# Designing a nanobody against pyridoxal kinase

The target is a metazoan pyridoxal kinase: MTGRSVSCFQGYAHWKGQVLTADELNVLYEGIKLNNVNHYDYVLTGYTRDTSFLETVVDIVQELKRLNPKLVYVCDPVMGDQGSMYVPENILPVYRDKVVAVADILTPNQFEAELLTGRKISTEKDALEVMDLLHQMGPDMVVLTSTDLISPHGGQFLVALGSQKMVRPDGTTSTQKIRMEMPKVDAVFVGTGDLFAAMLLAWTHHHPKDLKAACEKTVSVLHHVIKRTITYANKMAGPGKRPSPAQLELRMVQSKKDIEYPAIVVEAIVL

The starting nanobody, numbered sequentially along its chain, is: EVQLVESGGGLVQAGGSLRLSCVASGIDASSLSVAWYRQPPGNERDWVATIQPPFNLYADSVKGRFTVSRDNAKNTLYLQMNSLEPEDTATYYCWDYARDIWGQGTLVTVSS

Predicted structure:
């Protein structure tokens, strides 16, 4: 969660871009080149401390959507976690008032969803209603990537939620809400939010009307990468020692097959 | 130091109206991220509304009856409450949710 990727967003006009890791940025950049330098199907944004950058992103997304109405903007509204902001406070109004309105897919954690809506989440009902408020603000697809909700399987599981707003065959709108549960890991990883957003983009491309399937694959990829990373990190740190941040760097290159063909290990529950 | 002070509460009959004010000091109201909450007697604080232009966000229980607004010239945030019901009886708070700063609250009592 360092600021290493923030400067890469500055001045962007023609990329699909989120800065993830160096390797992931190179893959996305090469994808832009291979597909067409003047054609953008996706925009992905994440961490930034710069309000002018975010306002520029809004202008770019609006222009790109005029040129390509099928463009999909995936926004990870990175602002903080567990009651603490790690970006300047003036970032919040820009996300809340401008960025979310042009997003198609939004991936906040619980704290970020609370900041965007001004509504605290204490129960699952609160979380479902907050996702509906976020739909009102813009995006048709919302994923709460982590919550403080208690899993029926116990406190060692992380609860995540998703909501997709869709048009029924009769022209009315509906939402499908899902709940996912993942084992908590006692470690801090850099780039899991970026990996989540990138994978969600890829799997929603393949499953545009099936958030359940897209999320199951996204979370399963994340699980496999984290498991490989912590296994490696613990081996390198040795028995009884906590791994260093360097040892906890995500093992993404080593996980290529799990990313491309994830064994499904998380089943989402339709709510 | 940022401070929020609510006022405008009082006793009103069902069907009536009140306008609550939240006066900010130590910061411009235009820079605040503000939600209104209420705490009914003996209960937890409940979310009422969030100022988020152009449409703002409202709890289902107040949608259509309450509106929020901001007057930057007076450095004040408002909660306009119409068609009040006895269930609206509560202490009302404004909350700067970016800075986690609460006002002291103003009591609204709706009599039947």
């Amino acid at each position: 969660m360092t600021g290493r990727s923030v400067s890469c967003f500055q001045g962007y006009a023609h990329w699909k871009g989120q800065v993830l890791t160096a390797d992931e940025l190179n893959v996305l950049y090469e994808g832009i080149k291979l597909n067409n330098v003047n054609h953008y199907d996706y925009v992905l944004t994440g961490y930034t401390r710069d309000t002018s950058f975010l306002e520029t992103v809004v202008d770019i997304v609006q222009e790109l959507k005029r040129l390509n109405p099928k463009l999909v903007y995936v926004c990870d509204p990175v602002m903080g976690d567990q009651g603490s902001m790690y970006v300047p406070e003036n970032i919040l109004p820009v996300y809340r008032d401008k960025v979310v309105a042009v997003a198609d897919i939004l991936t906040p954690n619980q704290f970020e969803a609370e900041l965007l809506t001004g509504r605290k989440i204490s129960t699952e009902k609160d979380a479902l209603e907050v996702m509906d408020l976020l739909h009102q603000m813009g995006p048709d697809m919302v994923v709460l990537t982590s919550t403080d909700l208690i899993s029926p399987h116990g406190g060692q599981f992380l609860v995540a939620l998703g909501s997709q707003k869709m048009v029924r065959p009769d022209g009315t709108t509906s939402t499908q809400k899902i709940r996912m549960e993942m084992p908590k890991v006692d470690a801090v990883f850099v780039g899991t939010g970026d990996l989540f957003a990138a994978m969600l983009l890829a799997w929603t491309h393949h499953h545009p009307k099936d958030l359940k399937a897209a999320c199951e694959k996204t979370v399963s990829v994340l699980h496999h990468v984290i498991k490989r990373t912590i296994t490696y990190a613990n081996k390198m740190a040795g028995p009884g020692k906590r791994p260093s941040p360097a040892q906890l760097e995500l093992r993404m290159v080593q996980s290529k097959k799990d990313i491309e063909y994830p064994a499904i290990v998380v089943e989402a529950i339709v709510l | 130091e940022v401070q929020l002070v609510e006022s405008g509460g009082g006793l009103v009959q069902a069907g009536g109206s009140l306008r609550l004010s939240c006066v900010a000091s130590g910061i411009d109201a235009s820079s605040l991220s503000v939600a209104w909450y209420r705490q009914p007697p003996g209960n937890e604080r409940d979310w009422v509304a969030t100022i988020q232009p152009p449409f703002n966000l409202y709890a289902d229980s107040v949608k259509g009856r309450f509106t929020v607004s901001r007057d930057n010239a007076k450095n004040t945030l408002y909660l306009q409450m119409n068609s009040l019901e006895p269930e609206d009886t509560a202490t009302y708070y404004c909350w700067d949710y970016a800075r986690d700063i609460w006002g002291q609250g103003t009591l609204v009592t709706v009599s039947s």

Every structure and binding outcome described here is a computational prediction, not a measurement.

1. What happens when the starting nanobody takes Leu32Phe in CDR1 and Leu57Ile in CDR2? It is less likely to bind, by the model, so the starting design remains the running best. Position 32 only grazes the target's Arg96, whether as leucine or phenylalanine. Leu57 rests against the target's Thr117, Leu133 and Met137, while isoleucine, which branches nearer the backbone, no longer reaches Met137. The binder's Pro53 gains a contact with the target's Asp97. Poorer coverage of the hydrophobic patch may explain the setback, but the two mutations cannot be judged separately.

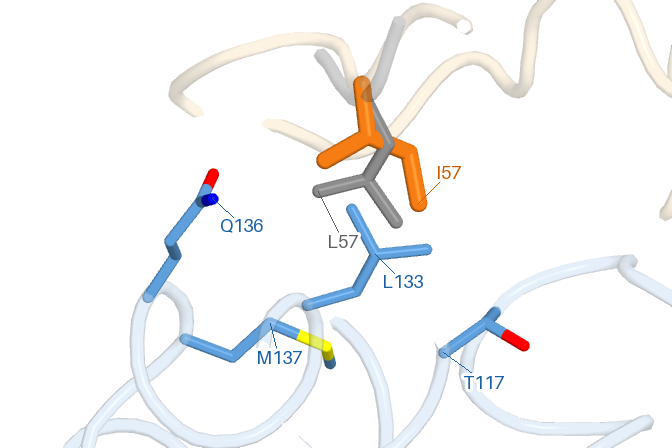
Leu57Ile is shown with the old side chain in gray, the new one in orange and the target's Thr117, Leu133, Gln136 and Met137 in blue. Throughout, dashed lines are the polar contacts of just the one model drawn; the description keeps to bonds found in a majority of the models.

2. How does Tyr97Phe in CDR3 compare with the running best? The model rates it less likely to bind. Both rings lie against the target's Leu92, Leu115 and Gly118, but only tyrosine has the hydroxyl that hydrogen-bonds to the target's Arg96. Since the packing survives, that polar tip probably accounts for the difference.

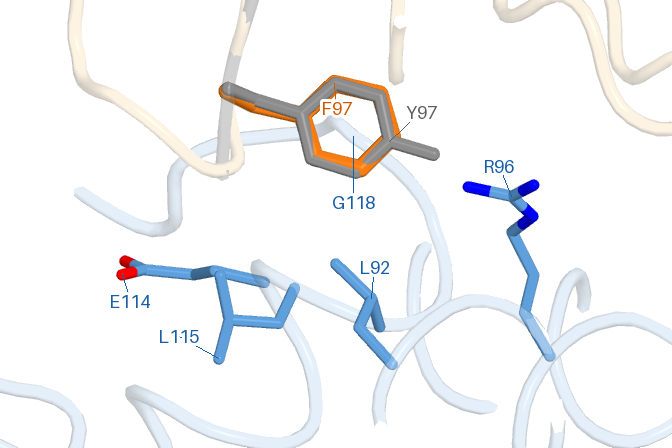
Tyr97Phe is shown with the target's Leu92, Arg96, Glu114, Leu115 and Gly118.

3. What does Leu57Glu do in CDR2? It makes the nanobody far less likely to bind, by the model. Leucine covers the target's Thr117, Leu133 and Met137, whereas the glutamate variant cannot be placed reliably on the target. Burying a negative charge against this largely nonpolar helical surface would probably cost hydration and offer little in return.

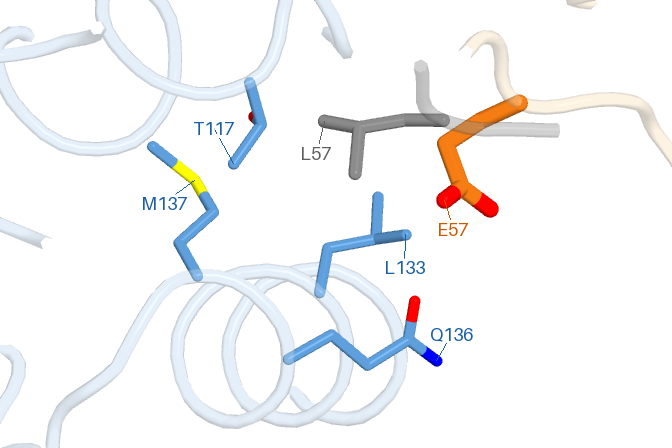
Leu57Glu is shown with the target's Thr117, Leu133, Gln136 and Met137.

4. How does the running best respond to Ser33Tyr in CDR1? Binding becomes much less likely in the prediction. Serine hydrogen-bonds to the target's Arg96, and tyrosine trades that bond for packing against Pro93 and Arg96. Elsewhere, the binder's Leu57 loses touch with the target's Met137. In this design, the ring seems to shift the fit without finding a partner for its hydroxyl.

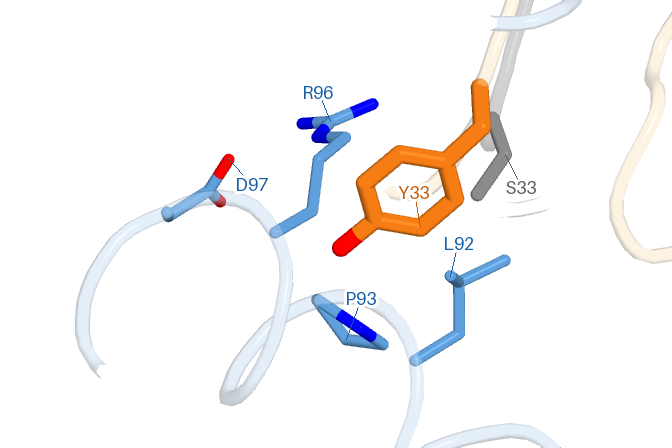
Ser33Tyr is shown with the target's Leu92, Pro93, Arg96 and Asp97.

5. What follows from Arg99Asn in CDR3? By the model, this variant is far less likely to bind. Arg99 forms a salt bridge with the target's Glu89, and with asparagine no dependable binding arrangement emerges. A shorter, neutral side chain cannot supply that charge pairing, which may help orient CDR3 at this stage.

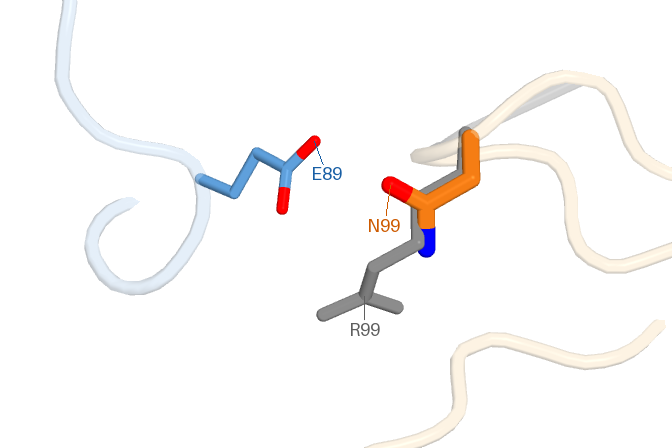
Arg99Asn is shown near the target's Glu89, with the variant laid onto the earlier design's pose.

6. Where does Ala98Phe, also in CDR3, leave the design? It is more likely to bind, by the model, and becomes the running best. Alanine only brushes the target's Met85, Glu89, Leu92 and Leu115, while phenylalanine settles against Met85, Glu89 and Leu92. The ring appears to fill space beside a mostly hydrophobic surface that a methyl group leaves open.

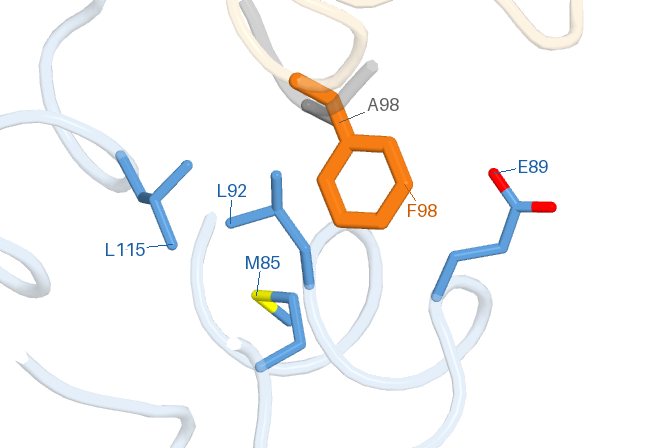
Ala98Phe is shown with the target's Met85, Glu89, Leu92 and Leu115.

7. With Phe98 carried forward, what is the effect of Leu57Tyr in CDR2? The model finds binding far less likely. Leucine's fit against the target's Thr117, Leu133 and Met137 gives way to a complex whose arrangement is uncertain. A rigid ring with a polar tip may match this patch poorly, though there are no reliable new contacts to confirm it.

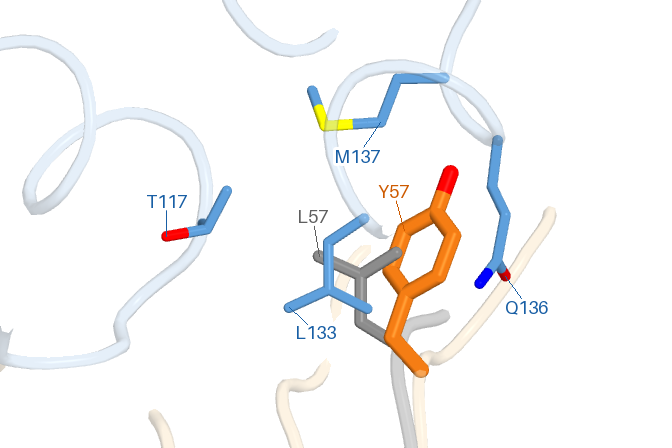
Leu57Tyr is shown with the target's Thr117, Leu133, Gln136 and Met137.

8. And what about Leu57Trp? This variant is less likely to bind than the running best, by the model. Tryptophan keeps leucine's contacts with the target's Thr117, Leu133 and Met137 and adds a hydrogen bond to Gln136, while the binder's Phe55 comes to rest on Gln136 and Met137. However, the binder's Gln52 loses its hydrogen bond to the backbone of the target's Arg96, and Tyr97 loses its own bond to that arginine. The large ring may gain locally at the expense of the fit elsewhere. Size alone cannot be the explanation, since the smaller tyrosine fares worse.

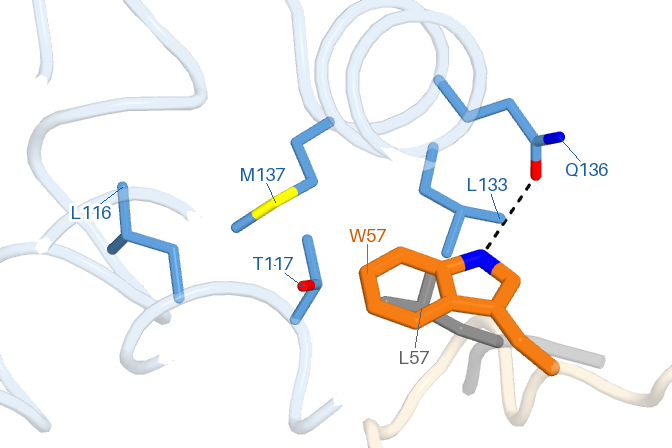
Leu57Trp is shown with the target's Leu116, Thr117, Leu133, Gln136 and Met137.

9. How does Tyr97Glu in CDR3 fare? It leaves the nanobody much less likely to bind in the model. In the running best, Tyr97 hydrogen-bonds to the target's Arg96 and lies against Leu115 and Gly118. Glutamate could in principle pair with arginine, yet the variant finds no convincing placement. Taken with the milder loss from phenylalanine, this suggests that both ring and hydroxyl contribute.

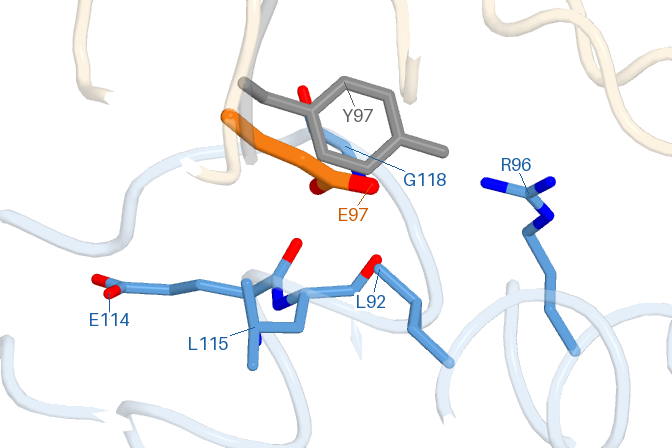
Tyr97Glu is shown with the target's Leu92, Arg96, Glu114, Leu115 and Gly118.

10. What comes of Ala35Leu in CDR1? Predicted binding is far less likely. Alanine's methyl group sits against Gly118 in a target loop, and with leucine the model cannot settle on a complex. Glycine lets a partner approach its backbone closely, so a longer, branched side chain plausibly holds the surfaces apart.

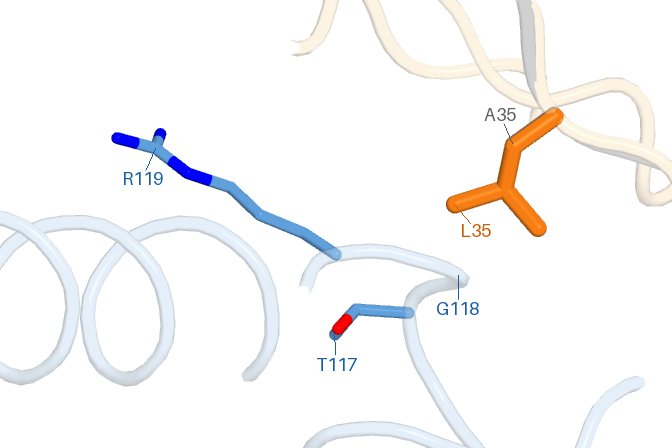
Ala35Leu is shown near the target's Thr117, Gly118 and Arg119, with the variant laid onto the earlier design's pose.

11. What if Ala35Gly in CDR1 is combined with Thr50Met in CDR2? The pair makes binding far less likely, by the model. Beforehand, Ala35 touches the target's Gly118, and Thr50 both nestles against the target's Thr117 and hydrogen-bonds to its backbone. Afterward, no trustworthy interface is predicted. Glycine removes a methyl group and methionine replaces a hydroxyl with a long nonpolar chain, so either or both could be responsible.

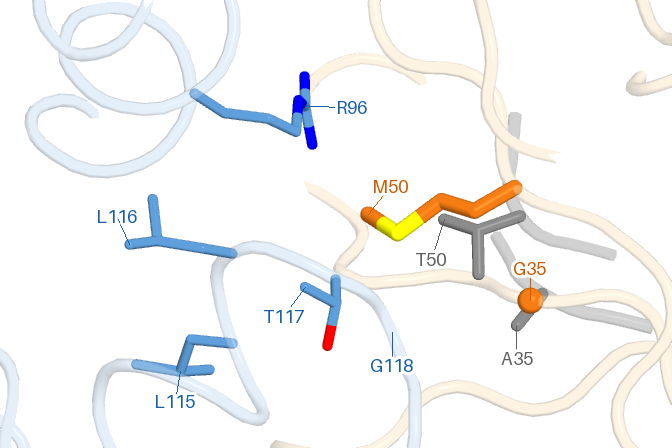
Thr50Met and Ala35Gly are shown with the target's Arg96, Leu115, Leu116, Thr117 and Gly118.

12. What does Pro54Arg in CDR2 change? The model judges this design more likely to bind, and it takes over as the running best. Proline makes no lasting contact, whereas arginine lies against the target's Ala101 and hydrogen-bonds to the backbone of Met137. Its neighbors adjust too: Gln52 switches its backbone partner from the target's Arg96 to Leu116, Pro53 meets Asp97, and Phe55 meets Gln136. Arginine's long reach and hydrogen-bond donors suit exposed backbone oxygens, and removing proline may also let the loop settle differently.

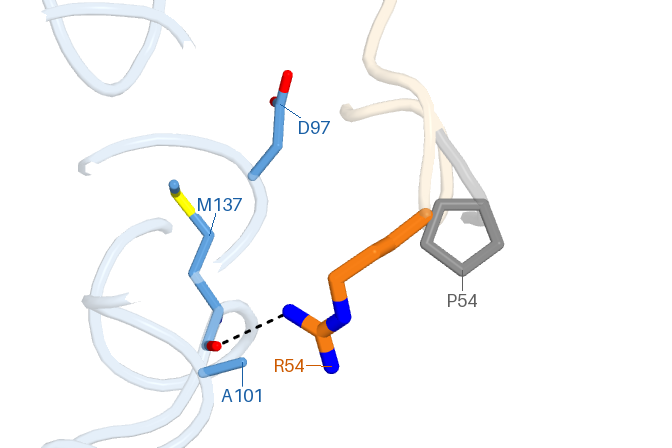
Pro54Arg is shown with the target's Asp97, Ala101 and Met137.

13. On the design carrying Phe98 and Arg54, how does Thr50Leu in CDR2 turn out? It is far less likely to bind, by the model. Threonine touches the target's Thr117 and hydrogen-bonds to its backbone, while the leucine variant has no well-defined position on the target. Leucine, like methionine, is larger and lacks a hydroxyl, which suggests that this site needs a compact polar side chain.

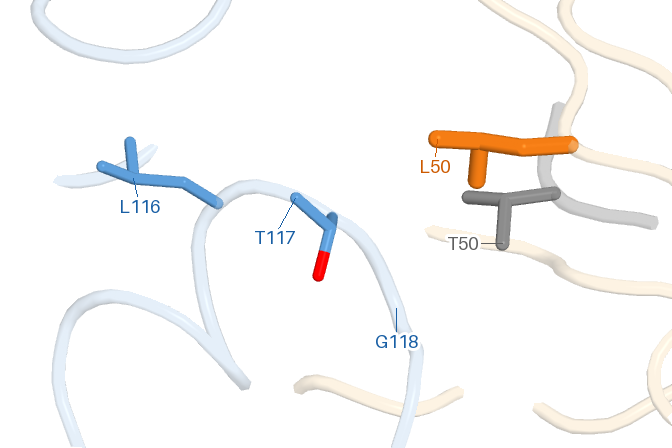
Thr50Leu is shown with the target's Leu116, Thr117 and Gly118.

14. What happens when Ser33Tyr in CDR1 joins Phe55Leu in CDR2? The result is more likely to bind, by the model, and becomes the running best. Serine's hydrogen bond to the target's Arg96 is replaced by a ring lying against Leu92, Arg96 and Gly118, with hydrogen bonds to the backbone of Leu115, Leu116 and Gly118. Leu55 touches the target's Gln136 and Met137, as phenylalanine does. The binder's Thr50 gains packing and a backbone hydrogen bond at Gly118, and Arg54 bonds to the backbone of Asp97. In exchange, Ala35 leaves Gly118, Tyr97 loses its bond to Arg96, and Phe98 leaves Met85. Tyr33 now has the polar partners it lacks in trial 4, which may explain the reversal. However, Phe98, Arg54 and Leu55 all differ from that trial, so neither new mutation can take sole credit.

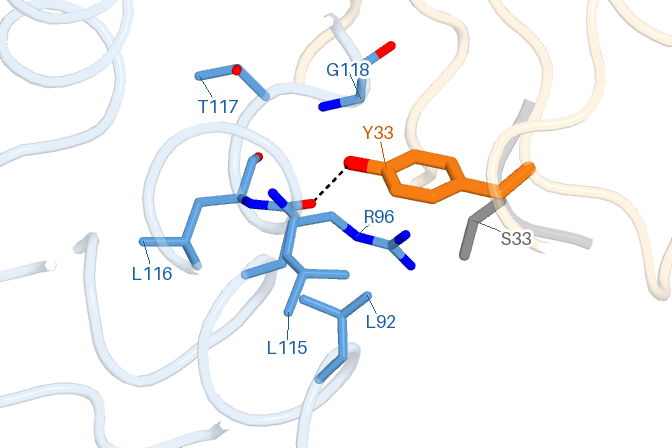
Ser33Tyr is shown with the target's Leu92, Arg96, Leu115, Leu116, Thr117 and Gly118.

The best design overall carries Ser33Tyr, Pro54Arg, Phe55Leu and Ala98Phe. By the model, it is far more likely to bind than the starting nanobody, and its interface is predicted with confidence.

Its sequence is: EVQLVESGGGLVQAGGSLRLSCVASGIDASSLYVAWYRQPPGNERDWVATIQPRLNLYADSVKGRFTVSRDNAKNTLYLQMNSLEPEDTATYYCWDYFRDIWGQGTLVTVSS

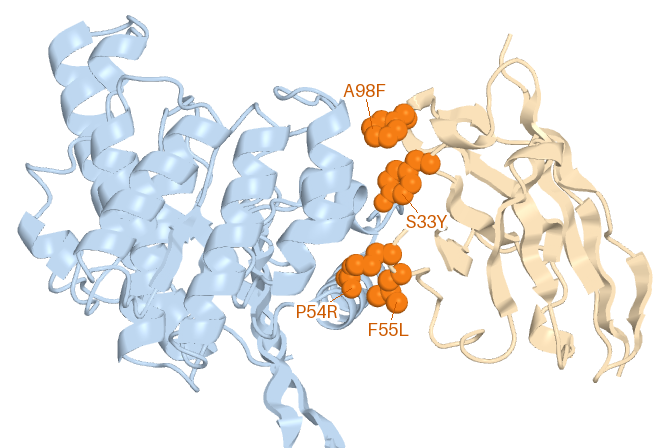
The whole final complex is shown with the target in pale blue, the binder in pale orange and the side chains that differ from the start as orange spheres.

The predictions favor a binder that covers the target's hydrophobic helical patches while hydrogen-bonding to the backbone from Leu115 to Lys120. The binder's Thr50, Gln52, framework Tyr37 and, in the final setting, Tyr33 supply those bonds. Arg54 reaches further backbone at the target's Asp97 and Met137.

For packing, the model prefers leucine at binder position 57, against the target's Thr117, Leu133 and Met137, and an aromatic ring at 98, which ends up against Leu92 and Leu115. At 97 it prefers tyrosine, whose ring finally rests near the target's Phe111 and Leu115 and whose hydrogen-bond partner becomes Glu114. The binder's Trp47 covers the target's Arg119 and Leu133, while Trp95 lies against Lys120 and Asp100 forms a salt bridge with it.

The predictions argue against glutamate at binder positions 57 and 97, aromatic rings at 57, and leucine at 35 or 50. They also favor keeping Arg99 over asparagine, although its salt bridge is absent from the final interface. Tyrosine at 33 is favored only in the company of the other retained mutations, so a substitution is best judged within the design that will carry it.